# Design review: a minibinder for an extracellular protein of *Lactiplantibacillus fabifermentans*

The target is an extracellular protein from *Lactiplantibacillus fabifermentans*, and the sequence used may be only one domain of it. Nothing here was measured in a binding experiment: structures and outcomes alike are computed.

Target sequence: MRKRWWLLGLLVVILGLGWLGYDHIYLESDNHATQMIDTQLNTAVKSSHHTDLLKLAKDTKTEQFIRKIPKNAQFSETSGFQGGSKHDGLYVTAIDHHTIDLDVEQTGRTTWRVTKISVRS

The binder is an 85-residue helical minibinder.

Starting design: MKIKLTRKQKAEIAGFFFRPLNDIIRRYYKRYGRGGEDEIMKIVNPHAKIMVDILLEAGIDEEDVEEILDEFYLRVDYVLEKLRQ

The starting design meets the target with helices 1 and 3. On helix 1, binder R7 rests against target A94, K8 against E77, and F18 against G83. E12 touches target S79 and hydrogen-bonds to the backbone of G80, while N22 lies along G83 and G84 and hydrogen-bonds to the backbone of G84. On helix 3, E71 forms a salt bridge with target R120 and K82 forms one with D88. Y78 contacts G89 and L90 and hydrogen-bonds to D103. R75 hydrogen-bonds to target Q82 but sits near the like-charged R120.

## Trial 1: A11Q

The first variant changes one helix 1 residue, A11Q, and is a far better predicted binder than the starting design. The original alanine comes only marginally near target Q82. Glutamine lies against target V92, and binder R19 gains a hydrogen bond to target Y26. The longer side chain probably reaches a surface that alanine is too short to use. A11Q is carried forward as the best design so far.

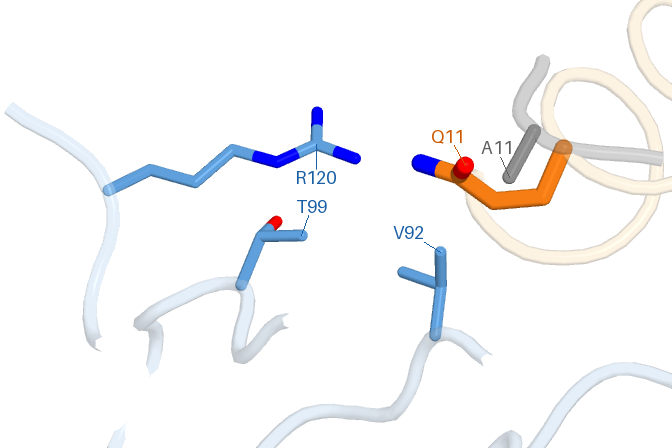
A11Q, with the old side chain in gray, the new one in orange and target residues V92, T99 and R120 in blue. Here and below, any dashes link polar atoms that lie close in one sampled model; only those that persist from model to model count as bonds in the text.

## Trial 2: R7E/R75V/Y78W

This variant joins a helix 1 substitution, R7E, to two on helix 3, R75V and Y78W. As a predicted binder it is about equal to the best design so far, which stays in place. R7 had a salt bridge with target E77 and contact with A94; E7 keeps neither, as expected when an acid replaces a base beside an acid. V75 gives up a hydrogen bond to target Q82 but touches both Q82 and L90. W78 loses the hydrogen bond to D103, keeps G89 and L90, and adds D88. Gains and losses may offset each other, but the trial cannot separate them.

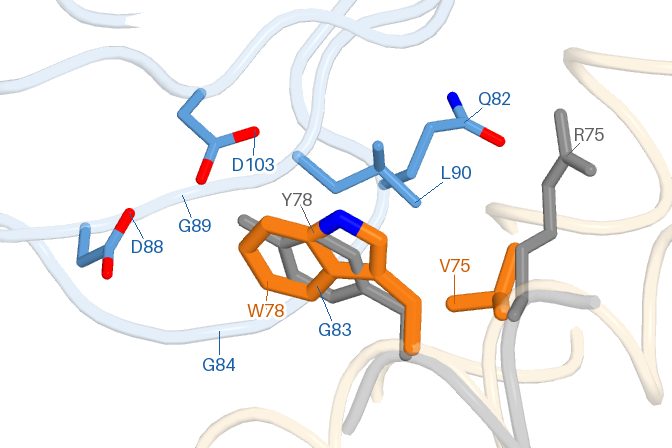
Y78W and R75V, shown with target residues Q82, G83, G84, D88, G89, L90 and D103.

## Trial 3: I54T

I54T swaps a greasy side chain for a small polar one on helix 2. The variant is neither a better nor a poorer predicted binder to any clear degree, and the best design so far is unchanged. Neither I54 nor T54 has a steady contact with the target, so the likely reason is simply that this position lies outside the interface.

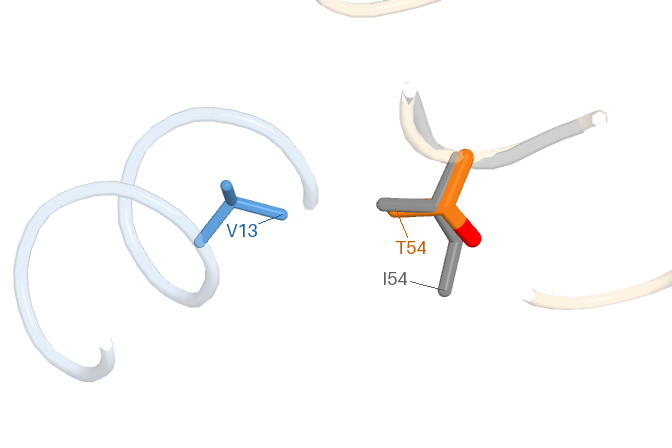
I54T, shown with target residue V13.

## Trial 4: E57K

E57K reverses a charge, also on helix 2. The result is a predicted binder on a par with the best design so far, which is retained. Neither side chain holds a steady target contact. Elsewhere, binder Y78 now also touches target D103, with no visible effect on the outcome. Even a full charge reversal seems to matter little this far from the contacts.

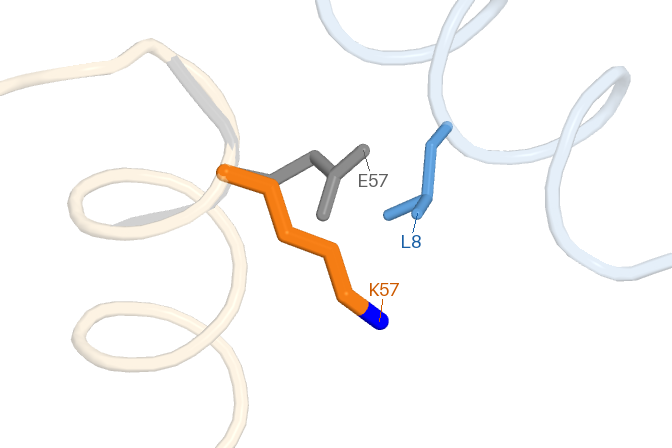
E57K, shown with target residue L8.

## Trial 5: Q11A/E71Q/Y78W

Here Q11A undoes the earlier change on helix 1, while E71Q and Y78W alter helix 3. The combination is a poorer predicted binder, and the best design so far stands. A11 loses the contact with target V92. Q71 has no steady contact where E71 had a salt bridge with target R120; a neutral side chain cannot form one. W78, by contrast, keeps G89, L90 and the hydrogen bond to D103. That makes positions 11 and 71 the likelier sources of the loss, though the trial does not isolate either.

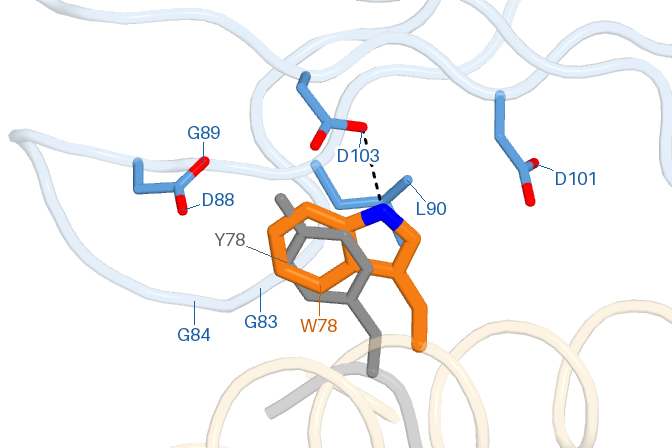
Y78W, shown with target residues G83, G84, D88, G89, L90, D101 and D103.

## Trial 6: E12L

E12L replaces a helix 1 acid with a hydrophobic residue of similar size. This variant is a far poorer predicted binder, so the best design so far remains. E12 touches target S79 and hydrogen-bonds to the backbone of G80. With L12, the model finds no reliable placement for the binder at all. Leucine's side chain cannot hydrogen-bond, which probably explains the loss, and no other edit is present to share the blame.

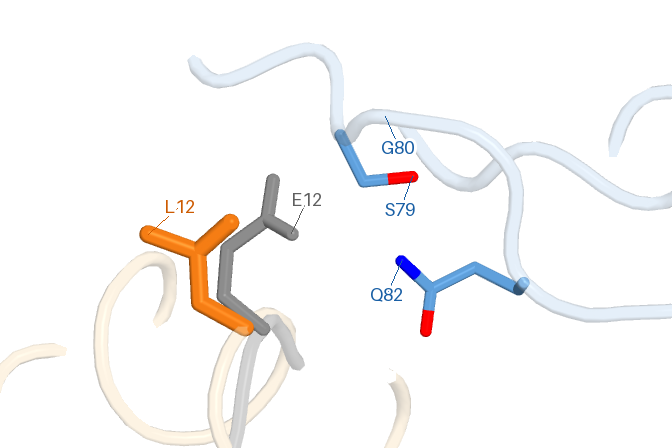
E12L, shown with target residues S79, G80 and Q82.

## Trial 7: E12M/F18D/K82I

Three contact residues change together: E12M and F18D on helix 1, and K82I on helix 3. The outcome is a far poorer predicted binder, again without a dependable pose, and the best design so far is kept. Before the change, E12 held target S79 and G80, F18 lay against G83, and K82 formed salt bridges with D88 and D103 despite having target K58 nearby. Methionine and isoleucine cannot replace those polar and charged interactions, a likely part of the problem. How much each substitution contributes is unresolved.

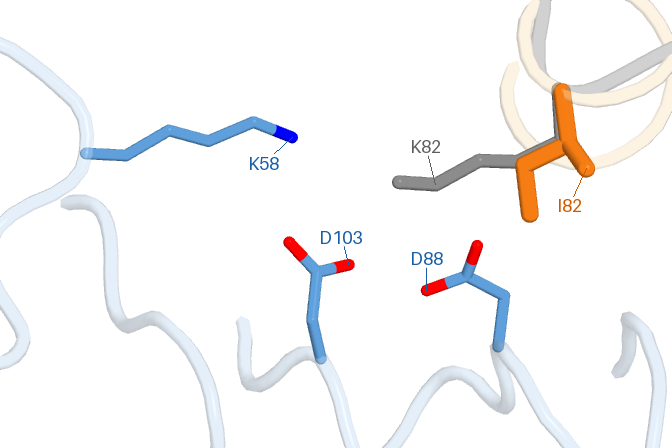
K82I, shown with target residues K58, D88 and D103.

## Trial 8: R7N/R75N/K82Q

This variant replaces three basic residues with neutral polar ones: R7N on helix 1, and R75N and K82Q on helix 3. It is a poorer predicted binder than the best design so far, which is not replaced. N7 only grazes target E77, where R7 had a salt bridge. N75 keeps the hydrogen bond and contact with target Q82. The new glutamine at binder position 82 hydrogen-bonds to target D88 but loses the salt bridges to D88 and D103. Giving up positive charge opposite target acids probably hurts, though the three effects are not separated.

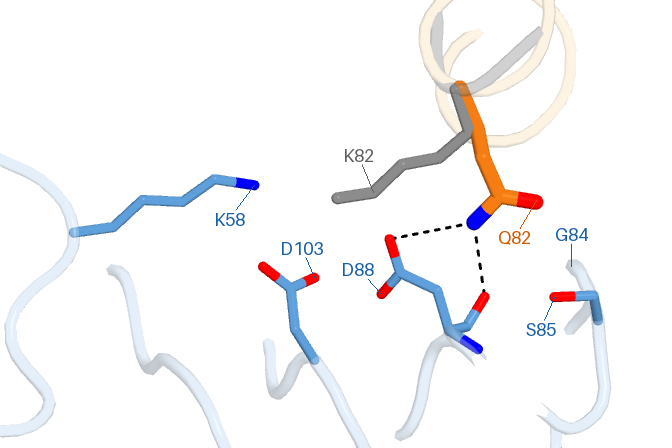
K82Q, shown with target residues K58, G84, S85, D88 and D103.

## Trial 9: F16W/L74T/R75M

F16W enlarges an aromatic residue on helix 1, while L74T and R75M alter helix 3. Together they make a poorer predicted binder, and the best design so far holds. W16 touches target L15, G18 and W19, where F16 was only marginally near W19. T74, like L74, stays at the edge of R120. M75 still touches target Q82 but loses the hydrogen bond, while binder Q11 gains one to the same residue. These contacts do not clearly explain the decline.

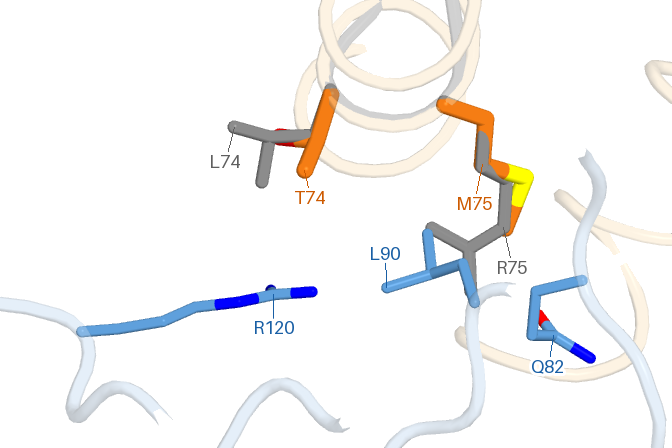
R75M and L74T, shown with target residues Q82, L90 and R120.

## Trial 10: R75T

R75T, a single change on helix 3, yields a far better predicted binder. R75 had hydrogen-bonded to target Q82 while sitting close to the like-charged R120. T75 gives up that hydrogen bond but touches Q82 and L90, and binder Q11 now hydrogen-bonds to Q82. Removing the charge clash may help; valine, asparagine and methionine removed it too, but always alongside other edits that could have masked a benefit. R75T joins A11Q in the best design so far.

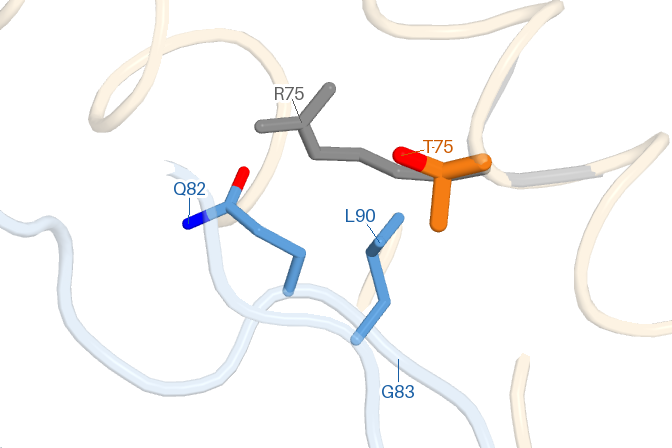
R75T, shown with target residues Q82, G83 and L90.

## Trial 11: E12D/F17M/E57Y

E12D shortens the helix 1 acid, F17M changes its neighborhood, and E57Y returns to helix 2. The variant performs about the same as a predicted binder, leaving the best design so far as it was. D12 loses contact with target S79 but keeps the hydrogen bond to the backbone of G80. Positions 17 and 57 have no steady target contact before or after. Keeping an acid at position 12 may be what preserves the pose here.

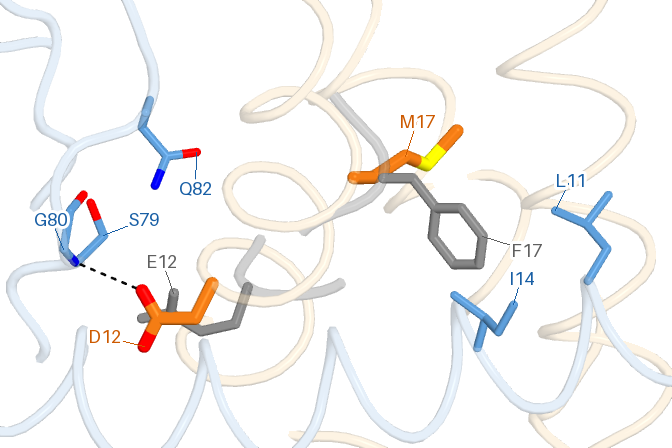
E12D and F17M, shown with target residues L11, I14, S79, G80 and Q82.

## Trial 12: R19Q/N22F/L74Q

R19Q and N22F alter helix 1, and L74Q alters helix 3. This is a far poorer predicted binder with no trustworthy pose, so the best design so far stays. R19 had contacted target Y22 and F81, with hydrogen bonds to Y22 and the backbone of F81. N22 had touched G83 and G84 and hydrogen-bonded to the backbone of G84; L74 was only near R120. Phenylalanine's side chain cannot make N22's hydrogen bond, a plausible cause that this combination cannot confirm.

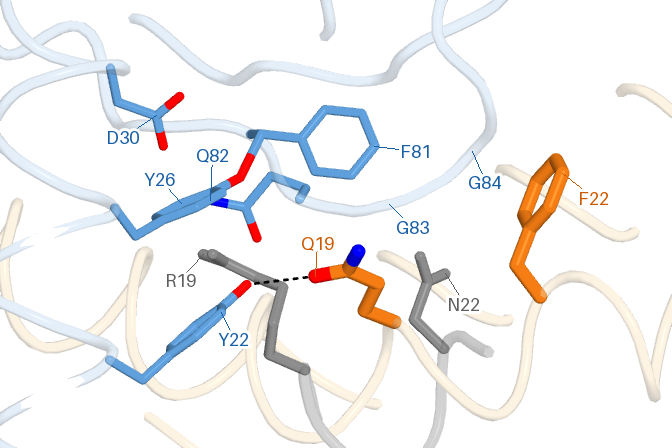
R19Q and N22F, shown with target residues Y22, Y26, D30, F81, Q82, G83 and G84.

## Trial 13: Q11S/R19Y/N22L

All three substitutions, Q11S, R19Y and N22L, fall on helix 1. Together they give a far poorer predicted binder, once more without a credible pose, and the best design so far is unchanged. Q11 had hydrogen-bonded to target Q82 and touched V92, while R19 and N22 held the contacts described in the previous trial. Leucine, like phenylalanine, cannot replace N22's side-chain hydrogen bond. That may contribute, but the other two changes are also suspects.

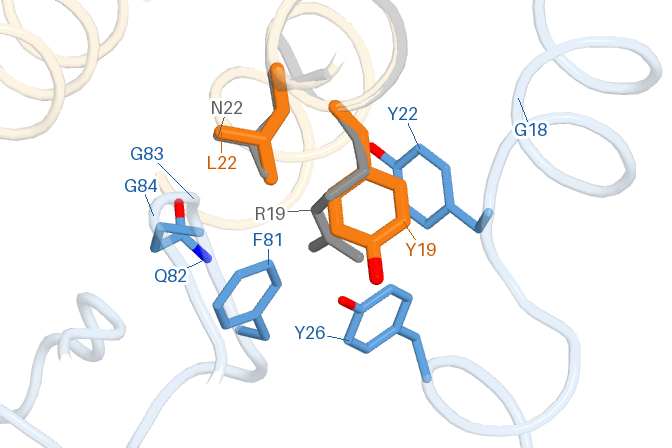
R19Y and N22L, shown with target residues G18, Y22, Y26, F81, Q82, G83 and G84.

## Trial 14: A58M

A58M puts a larger hydrophobic side chain on helix 2. It makes no clear difference to predicted binding, and the best design so far is retained. Neither residue has a steady target contact, which fits the quiet result.

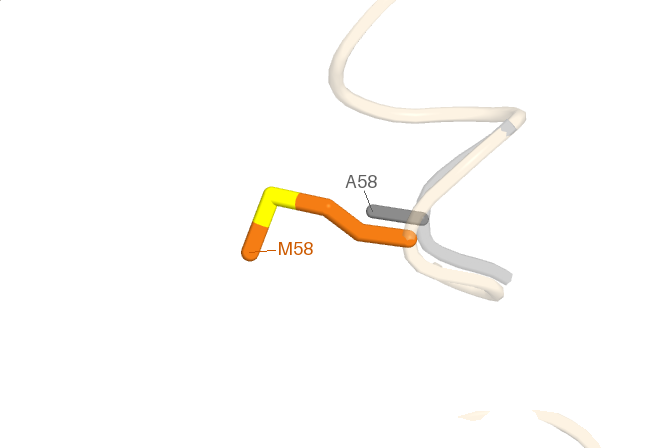
A58M, with no target residue close enough to be drawn.

## Trial 15: R19Q/L74H/Y78W

R19Q on helix 1 is combined with L74H and Y78W on helix 3. The variant is a better predicted binder and becomes the best design so far. Q19 gives up target Y22 and F81 for a hydrogen bond to the backbone of Q82. H74 touches and hydrogen-bonds to D101 and R120, where L74 was only marginally near R120. W78 keeps D88, G89 and L90 but loses D103. Histidine's polar side chain is a likely contributor, though its share is not isolated.

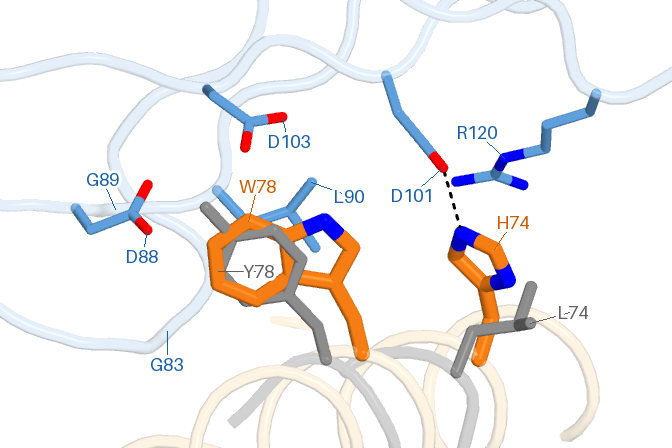
Y78W and L74H, shown with target residues G83, D88, G89, L90, D101, D103 and R120.

## Trial 16: E71D

E71D shortens an acid on helix 3. Predicted binding is about the same, and the substitution is not carried forward. D71 keeps the salt bridge with target R120, so retaining the negative charge probably matters more than its exact reach. Binder Q11 also gains a hydrogen bond to R120, and R26 touches G84 and S85, without a clear benefit.

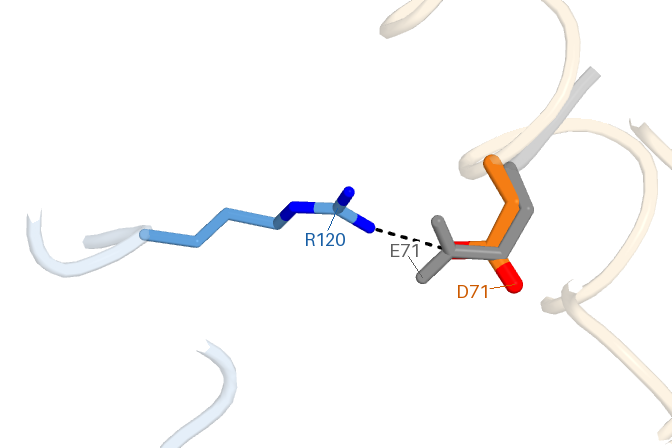
E71D, shown with target residue R120.

## The final design

The overall best is the variant from trial 15, carrying A11Q, R75T and R19Q/L74H/Y78W. It is a far better predicted binder than the starting design, and its modelled pose is confident.

Final design: MKIKLTRKQKQEIAGFFFQPLNDIIRRYYKRYGRGGEDEIMKIVNPHAKIMVDILLEAGIDEEDVEEILDEFYHTVDWVLEKLRQ

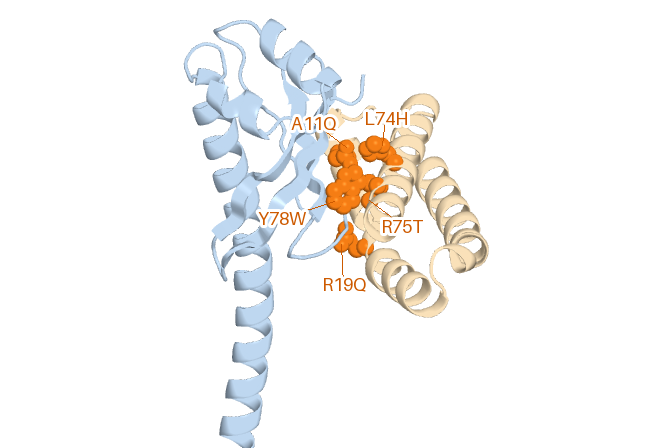
The whole final complex, with the target in pale blue, the binder in pale orange and the side chains that differ from the start as orange spheres.

## What this target wants from a binder

The predictions favor a binder that matches the target's charges and reaches its glycine-rich loop with polar side chains. On helix 1, position 12 wants an acid to hydrogen-bond to the backbone of target G80: aspartate is tolerated, while leucine alone costs the pose. Position 11 favors glutamine over alanine. N22 is best kept, since both hydrophobic replacements came in failed combinations, though neither was tested alone. F18 is also worth keeping against G83, with the same reservation.

On helix 3, position 71 should stay acidic to pair with target R120. Basic residues at 82, facing D88 and D103, and at 7, facing E77, look useful, but the evidence comes only from combinations. Threonine is the favored choice at 75. Histidine at 74 and tryptophan at 78 belong to the best design, although their separate effects are unknown.

Helix 2 positions 54, 57 and 58 offer little leverage on predicted binding. The main thing to avoid is replacing a polar contact residue with a hydrophobic one, most clearly at position 12.